Side-chain replacements in a minibinder against a DUF4231 protein

The target was the DUF4231 domain-containing protein from Bradyrhizobium.

Target sequence: MADGQSCDTGAEFVARTLSDALRWSRNGQKLWSFANHGSTVCVVVFSATAAVLSQTNASILNQDPKTLATVLSLCVTILSTVQSKLGFERKWVANRMTHSALNRLLIDEKTGADVQDIKEKLKTILDAHDRAVAATGG

Starting binder sequence: SEEEMDEAMDEFEKTAAEALKEIISAILEGKPKSEVLKIALENFKKVVNAFVKGIKAGEEVQAEFHN

In silico complex, binder last:
Amino acid sequence: MADGQSCDTGAEFVARTLSDALRWSRNGQKLWSFANHGSTVCVVVFSATAAVLSQTNASILNQDPKTLATVLSLCVTILSTVQSKLGFERKWVANRMTHSALNRLLIDEKTGADVQDIKEKLKTILDAHDRAVAATGG
Amino acid sequence: SEEEMDEAMDEFEKTAAEALKEIISAILEGKPKSEVLKIALENFKKVVNAFVKGIKAGEEVQAEFHN
């Protein structure tokens, strides 16, 4: 073990941290893309069911229209509120932008940019990510 | 784990595709509206459950990186 290579140890730490951040932002992008698209699919499936039942109840009632309307309204409202309030699209965009910025920083690291400059930029990217994710809907 | 996250998300996609196929097929086959309702509600329950499982798996992966 070479004790006189502290600069290499620091560069190794920054490279590892950058690699971990790239994986983290990619997985975050997957999660919030899934949340955004998955919630939309759930709304579509439920809305298609509502459309069929509206046509059914026009002539002969198989189900109490009041009970059906209540169930459908609650489910649509819950799913729409969850999608809107949890900010799935915002979080997806934030992770996509962070991942893109980290990839650009990786290019700098691979082309010999100064380790302190990379560290400073990495901190800036992660701080911007935290602000974007913490943003309140509205 | 990332593998568990990917599996849960793939399972959701399969569940959602099958739900849409079953609902649309029931409509096109002219099944009674009460039967279409039953099919739709059973499939909606499966789709929501699979969605929740995918979200939980993804949140567990994200928590691993912050610890």
């Amino acid at each position: 073990m070479a004790d006189g290579q502290s600069c290499d140890t620091g560069a190794e730490f920054v490279a590892r941290t950058l690699s971990d951040a790239l994986r983290w932002s990619r997985n975050g992008q997957k999660l919030w893309s899934f949340a955004n698209h998955g919630s939309t699919v759930c709304v579509v499936v439920f809305s298609a069911t509502a459309a069929v039942l509206s046509q059914t109840n026009a002539s002969i009632l198989n189900q109490d229209p009041k009970t059906l309307a209540t169930v459908l309204s609650l489910c649509v409202t819950i799913l729409s509120t969850v999608q809107s309030k949890l900010g799935f699209e915002r979080k997806w965009v934030a992770n996509r932008m962070t991942h893109s910025a980290l990839n650009r920083l990786l290019i700098d690291e691979k082309t010999g940019a100064d380790v302190q400059d990379i560290k400073e930029k990495l901190k800036t990217i992660l701080d911007a990510h935290d602000r974007a994710v913490a943003a309140t809907g509205g | 784990s990332e593998e568990e996250m990917d599996e849960a998300m793939d399972e959701f996609e399969k569940t959602a595709a099958e739900a849409l196929k079953e609902i649309i097929s029931a409509i096109l086959e002219g099944k009674p509206k009460s039967e279409v309702l039953k099919i739709a509600l059973e499939n909606f329950k499966k789709v929501v459950n699979a969605f929740v499982k995918g979200i939980k798996a993804g949140e567990e992966v994200q928590a691993e990186f912050h610890n």

All structures and binding changes described here were computed, and none was measured.

The first design put serine in place of the binder's Asn49, which seemed to leave predicted affinity about where it was. Neither side chain at this second-helix position made a steady target contact, although binder Leu37 picked up the target's Leu61. The starting binder remained the template, the best design so far and the basis for the next.

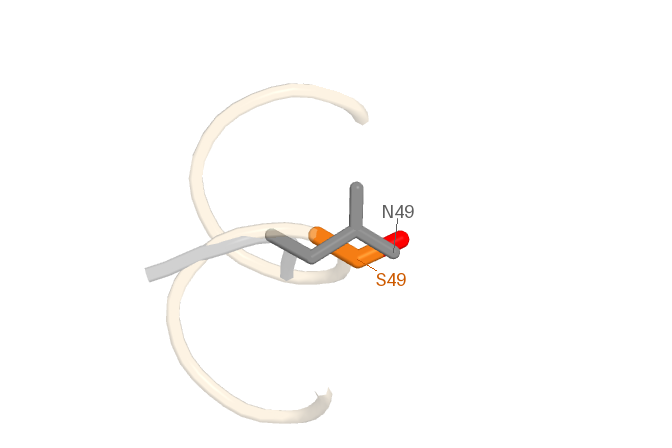
Serine in place of Asn49, with the old side chain gray and the new one orange; target residues, blue in close-ups, are too distant to appear here. The close-ups each come from a single predicted structure, whose polar contacts are dashed; some don't hold up in repeat predictions, and the text doesn't count them.

When we introduced histidine in place of Leu37, aspartate in place of Phe51 and serine in place of Phe65, we saw far looser predicted binding. Leu37 had rested on the target's Leu53, Phe51 on its Phe34, Ala35, Gly38, Ser39 and Cys42, and Phe65 on its Arg23 and Trp24. No reliable complex emerged. Making three hydrophobic contacts polar was probably costly, but the effects could not be separated.

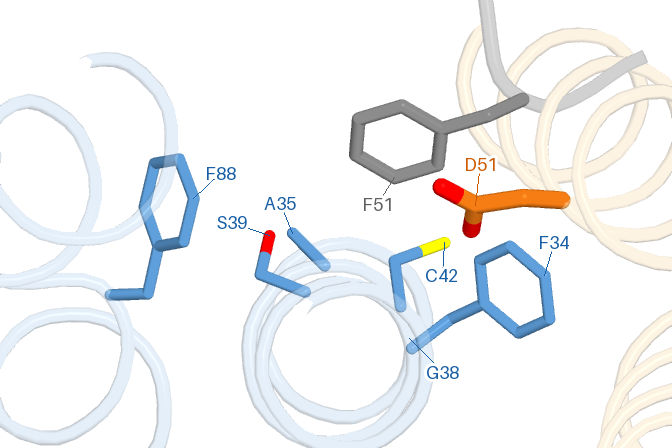
Aspartate in place of Phe51, with target Phe34, Ala35, Gly38, Ser39 and Cys42.

Modelled binding with aspartate in place of Gly58 was far weaker. The glycine, on the second helix, had only grazed the target's Leu31, and the variant could not be placed with confidence. A charged side chain may have been both crowded and poorly solvated beside that leucine.

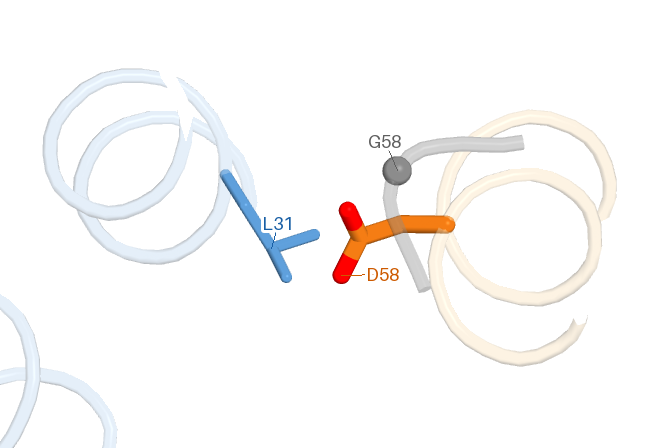
Aspartate in place of Gly58, overlaid on the template's pose beside target Leu31.

Tryptophan in place of Val36, leucine in place of Phe51 and aspartate in place of Phe65 appeared to leave predicted affinity higher. All three lay on the second helix. Trp36 packed against the target's Val52, which valine had hardly reached. Leu51 covered less than phenylalanine had, keeping the target's Phe34 and Gly38. Asp65 stayed against the target's Trp24, formed a salt bridge with its Arg23 and hydrogen-bonded to its Asn27.

Elsewhere, binder Lys33, Leu41 and Phe44 gained the target's Val52, Leu61 and Thr49, respectively, while binder Phe12 lost target Val41 and binder Gln62 lost a hydrogen bond to the backbone of target Gly28. No single replacement could be credited from this design, which became the template.

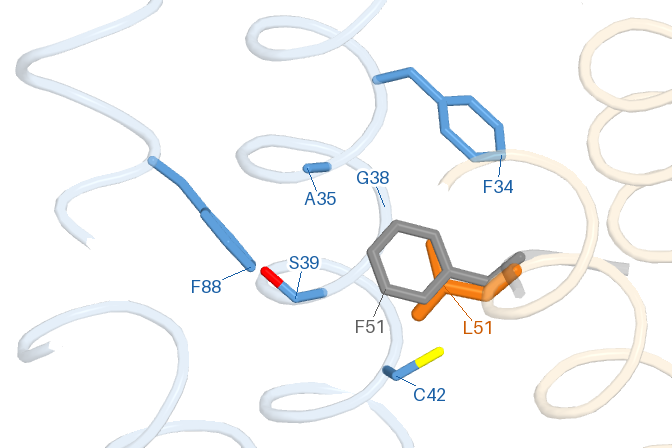
Leucine in place of Phe51, with target Phe34, Ala35, Gly38, Ser39 and Cys42.

With isoleucine in place of Glu2, histidine in place of Leu41 and leucine in place of Ile55, we saw much looser computed binding. Glu2 had made a salt bridge to the target's Arg23 and a hydrogen bond to its Asn27, neither of which isoleucine can form. Leu41 had lain against target Leu53 and Leu61, and Ile55 against target Phe34 and Ala35. Without a dependable pose, it was unclear which change mattered most.

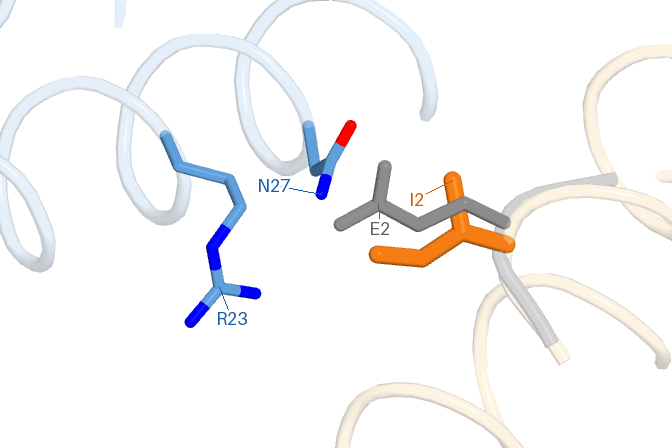
Isoleucine in place of Glu2, overlaid on the template's pose near target Arg23 and Asn27.

Predicted binding was far weaker with methionine in place of Phe12, tyrosine in place of Trp36 and methionine in place of Leu41. Phe12 had covered the target's Phe34 and Gly38, Trp36 its Val52, and Leu41 its Leu53 and Leu61. The model found no convincing arrangement. Since the replacements were still largely hydrophobic, shape presumably mattered at one or more of these sites.

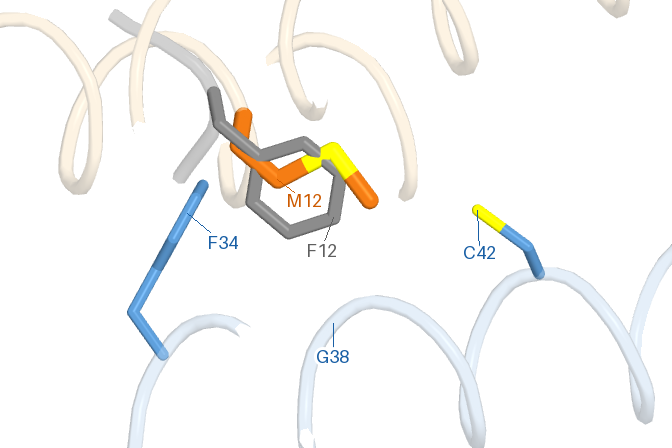
Methionine in place of Phe12, with target Phe34, Gly38 and Cys42.

It seemed that valine in place of Gly54, glutamate in place of Gln62 and phenylalanine in place of Asp65 left computed affinity far lower. Gly54 had skimmed the target's Phe34, Gln62 had hydrogen-bonded to the backbone of its Trp24, and Asp65 had paired with its Arg23. The new pose was uncertain. Crowding by valine was one possible cause, and glutamate's inability to donate a hydrogen bond was another.

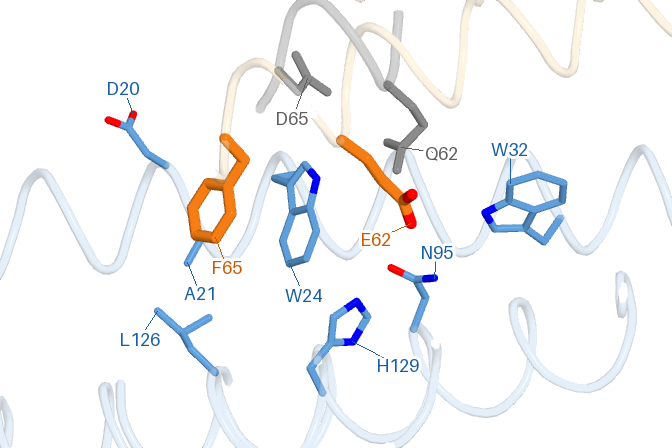
Glutamate in place of Gln62 and phenylalanine in place of Asp65, with target residues including Asp20, Ala21, Trp24 and Trp32.

Introducing phenylalanine in place of Glu2, valine in place of Phe44 and methionine in place of Gln62 gave much looser predicted binding. Phe44 had spanned the target's Val45, Phe46, Thr49 and Leu72, a patch probably too broad for valine. The other replacements removed polar groups that had bonded to target Arg23, Asn27 and the Trp24 backbone. No trustworthy structure was available to distinguish these losses.

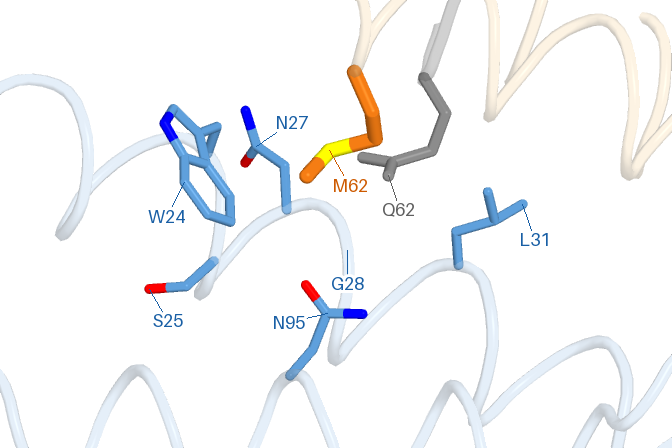
Methionine in place of Gln62, with target residues including Trp24, Asn27, Gly28 and Leu31.

Binding with leucine in place of Met9 was predicted to be far weaker. The methionine had reached from the first helix to the target's Phe34, and this conservative replacement alone left the binder without a settled pose. A long, unbranched chain may fit against that ring in a way leucine cannot.

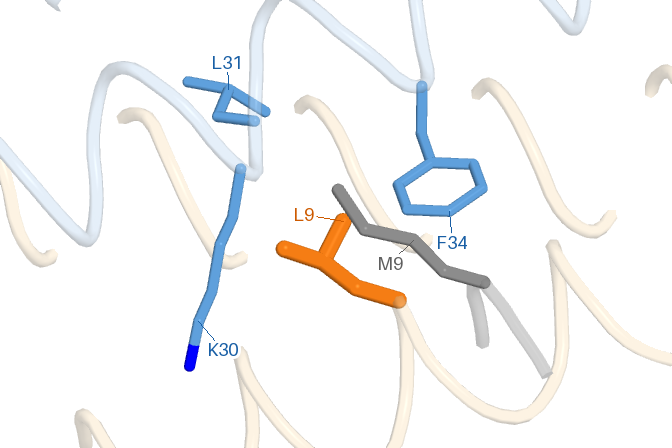
Leucine in place of Met9, with target Lys30, Leu31 and Phe34.

Isoleucine in place of Trp36 appeared to leave modelled affinity much lower. Tryptophan had leaned on the target's Val52, whereas isoleucine held no steady contact, and the binder shifted. Binder Lys33 lost target Val52, and binder Lys38 and Leu41 lost target Leu61. New contacts, from binder Leu20 to target Val45 and from binder Phe44 to target Cys75 and Leu79, did not compensate. The indole's reach probably helped seat this end of the helix.

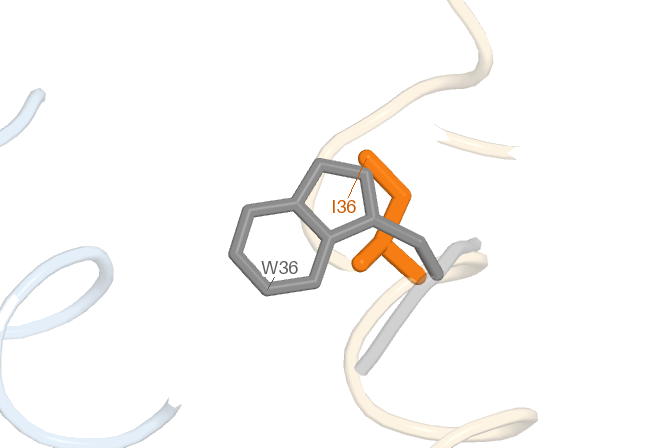
Isoleucine in place of Trp36, with the old binder overlaid on the new pose and no target residue near enough to draw.

When we put glutamine in place of Asp6, leucine in place of Gly58 and serine in place of Gln62, we saw far looser modelled binding. These replacements removed the charge paired with the target's Lys30, added bulk beside its Leu31 and shortened the side chain that had reached its Trp24 backbone. Any of them could have contributed, and the complex could not be modelled reliably.

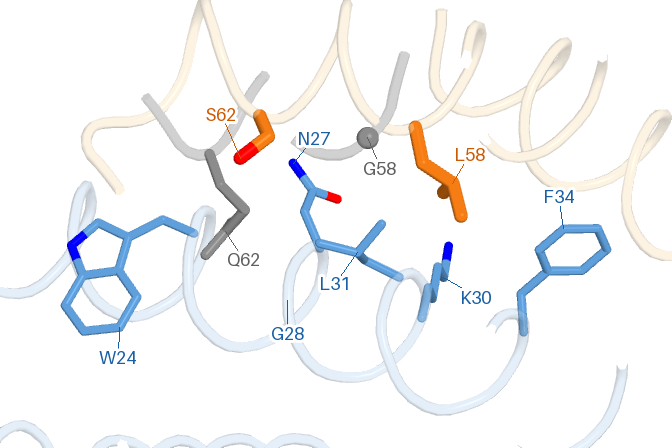
Serine in place of Gln62 and leucine in place of Gly58, with target Trp24, Asn27, Gly28, Lys30, Leu31 and Phe34.

Computed binding with valine in place of Gln62 was much weaker. Glutamine had hydrogen-bonded to the backbone of target Trp24 and lain against target Gly28. Valine only brushed those two residues and the target's Asn27 and Leu31, and a new salt bridge from binder Glu2 to target Arg26 did not make up the difference. The site apparently favored glutamine's length and amide group.

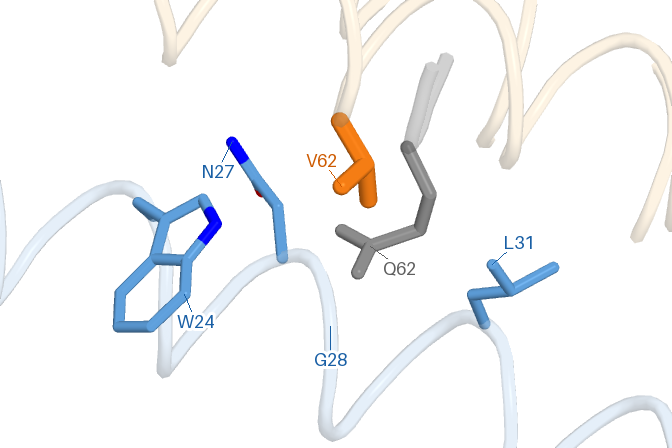
Valine in place of Gln62, with target Trp24, Asn27, Gly28 and Leu31.

It seemed that glycine in place of Asp65 left predicted affinity far lower. The salt bridge to target Arg23 and the hydrogen bond to target Asn27 disappeared, and little contact with target Trp24 remained. The binder moved, gaining contacts with the target's Trp32, Cys42 and Cys75 while losing others with its Val45, Val52 and Leu61. Removing the side chain probably cost an anchor and may also have loosened the end of the helix.

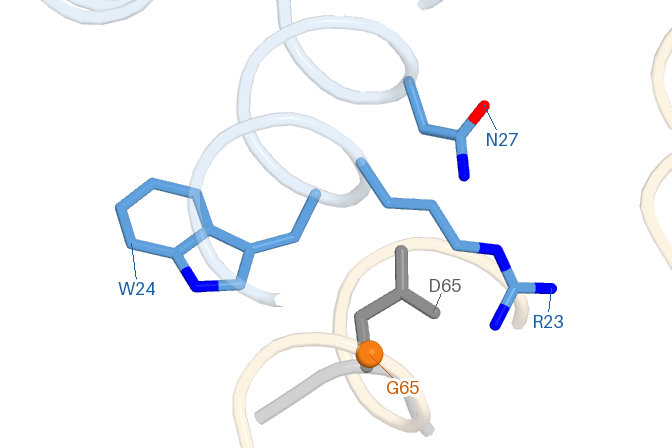
Glycine in place of Asp65, with target Arg23, Trp24 and Asn27.

When we introduced leucine in place of Ala16, we saw tighter predicted binding. Alanine, on the first helix, had made no lasting contact, while leucine reached the target's Val41. Binder Phe12 also gained target Cys42, and binder Leu37 gained target Thr56. The longer hydrophobic side chain likely filled a gap between the two proteins. This design became the template.

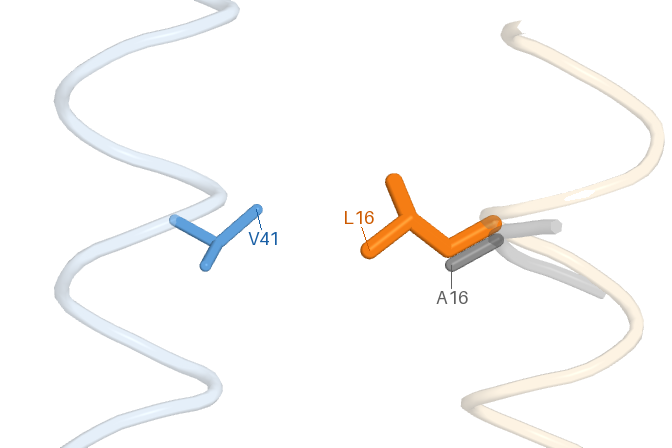
Leucine in place of Ala16, with target Val41.

Modelled binding with leucine in place of Lys45 was about the same. Neither residue at this second-helix position engaged the target steadily, so the added hydrophobic surface apparently had nothing to meet. The template was unchanged.

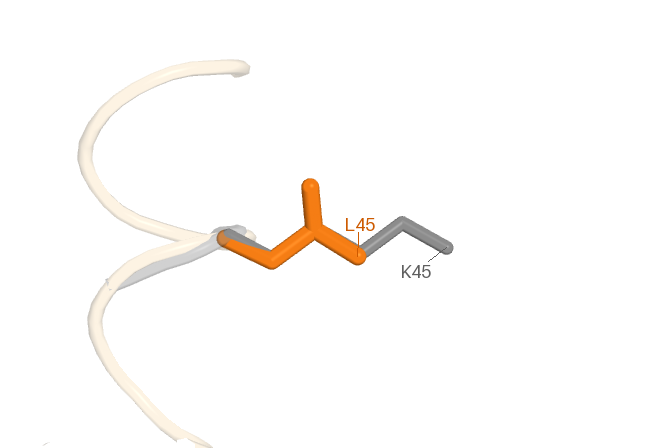
Leucine in place of Lys45, with no target residue near enough to draw.

Lysine in place of Glu42, leucine in place of Lys45 and phenylalanine in place of Asp65 appeared to leave computed affinity roughly where it was. Binder position 42 touched target Leu61 with either charge, and position 45 again made no steady contact. Phe65 gave up the salt bridge to target Arg23 but lay against target Asp20, Ala21 and Trp24, and binder Gln62 gained a hydrogen bond to the backbone of target Gly28. Aromatic packing may therefore have substituted for the charge pair. These replacements were not carried forward.

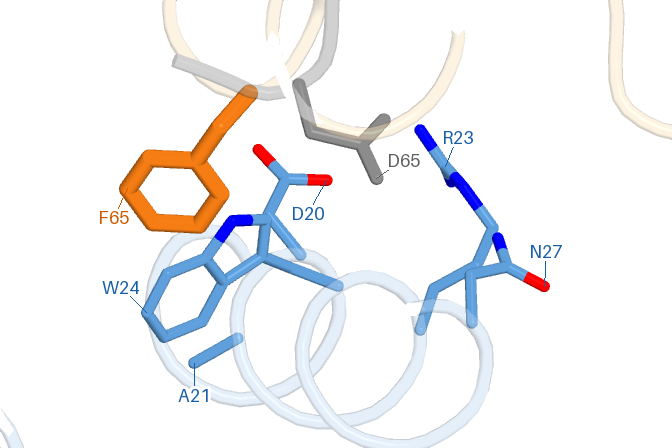
Phenylalanine in place of Asp65, with target Asp20, Ala21, Arg23, Trp24 and Asn27.

With phenylalanine in place of Leu16, leucine in place of Val61 and lysine in place of Gln62, we saw much looser predicted binding. Phe16 kept the target's Val41 and added its Val45, and Leu61 still met its Asn27. Lys62 moved to target Leu31, giving up target Gly28 and the hydrogen bond to the Trp24 backbone. On the first helix, Glu2 lost target Arg23, Met5 traded target Asn27 for Leu31, and Met9 gained target Lys30. The lost polar contacts were a plausible cause, in line with the earlier valine at position 62, though this design did not isolate them.

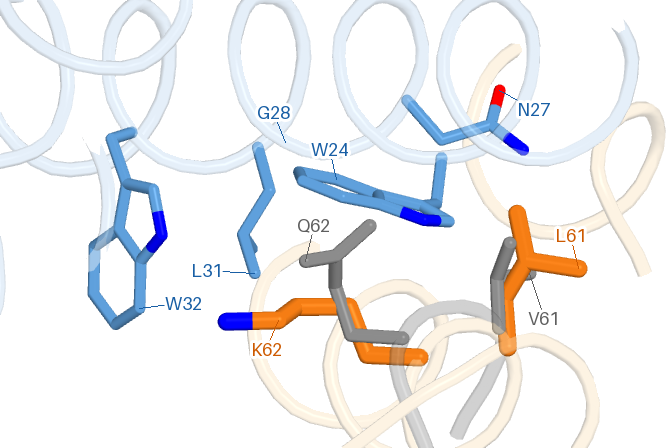
Lysine in place of Gln62 and leucine in place of Val61, with target Trp24, Asn27, Gly28, Leu31 and Trp32.

Computed binding was far weaker with glycine in place of Leu16, asparagine in place of Gly58 and tryptophan in place of Asp65. The design removed the side chain that had reached target Val41, added one beside target Leu31 and discarded the charge facing target Arg23. It gave no credible pose, although the single replacements at positions 16 and 58 had already suggested that both were sensitive.

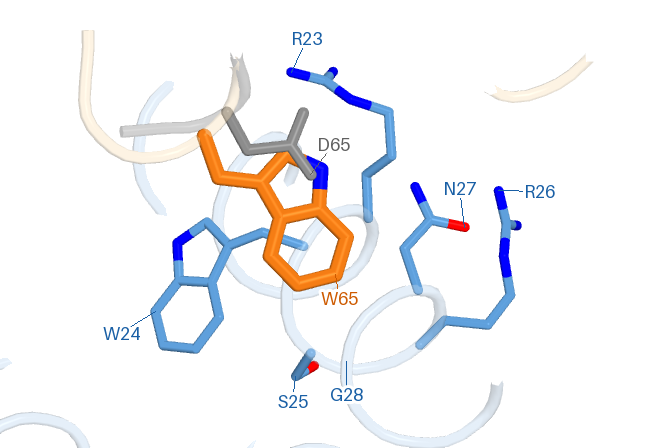
Tryptophan in place of Asp65, overlaid on the template's pose beside target Arg23 through Gly28.

It seemed that tyrosine in place of Leu41, phenylalanine in place of Gly54 and leucine in place of Ile55 left predicted affinity far lower. Leu41 had nestled among the target's Leu53, Ile60, Leu61 and Leu72, Gly54 had sat close to its Phe34, and Ile55 had contacted its Phe34 and Ala35. The two new rings may have been too bulky, but the binder's placement was too uncertain to show this.

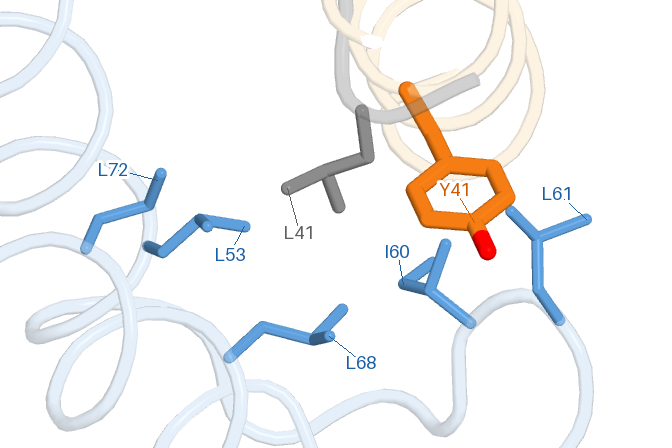
Tyrosine in place of Leu41, with target Leu53, Ile60, Leu61, Leu68 and Leu72.

The best design overall carried leucine in place of Ala16, tryptophan in place of Val36, leucine in place of Phe51 and aspartate in place of Phe65. It was predicted to bind far better than the starting binder, through a confidently modelled interface.

Final binder sequence: SEEEMDEAMDEFEKTLAEALKEIISAILEGKPKSEWLKIALENFKKVVNALVKGIKAGEEVQAEDHN

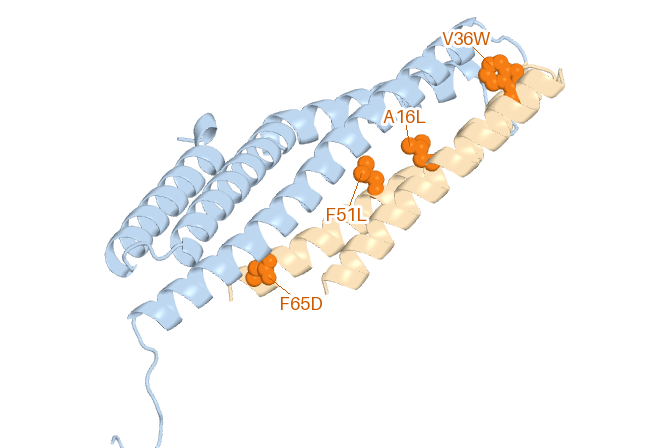
The whole final complex, with the target pale blue, the binder pale orange and the side chains that differ from the start shown as orange spheres.

The predictions favored a binder that laid closely fitted hydrophobic side chains along the target's helical surface. On the first helix, these were Met9 and Phe12 against target Phe34, and Leu16 against target Val41. On the second, they were a large Trp36 on target Val52, aliphatic Leu37 and Leu41 around target Leu53 and Ile60, aromatic Phe44 across target Val45, Phe46 and Thr49, and Leu51 and Ile55 beside target Phe34. Single replacements supported the choices at binder positions 9, 16 and 36, while the others rested on contacts and combined replacements.

At the polar end of the site, the predictions favored Gln62 reaching the backbone of target Trp24, with acidic Glu2 and Asp6 facing target Arg23 and Lys30, though those two acids were never changed alone. Binder position 65 did best with a side chain against target Trp24, either aspartate or, in one combination, phenylalanine. Replacements at binder positions 42, 45 and 49 made little difference. The changes to avoid were leucine at 9, isoleucine at 36, glycine at 65, loss of the glutamine at 62 and a side chain at 58, most clearly aspartate. Bulk at position 54 was also suspect, although it appeared only alongside other replacements.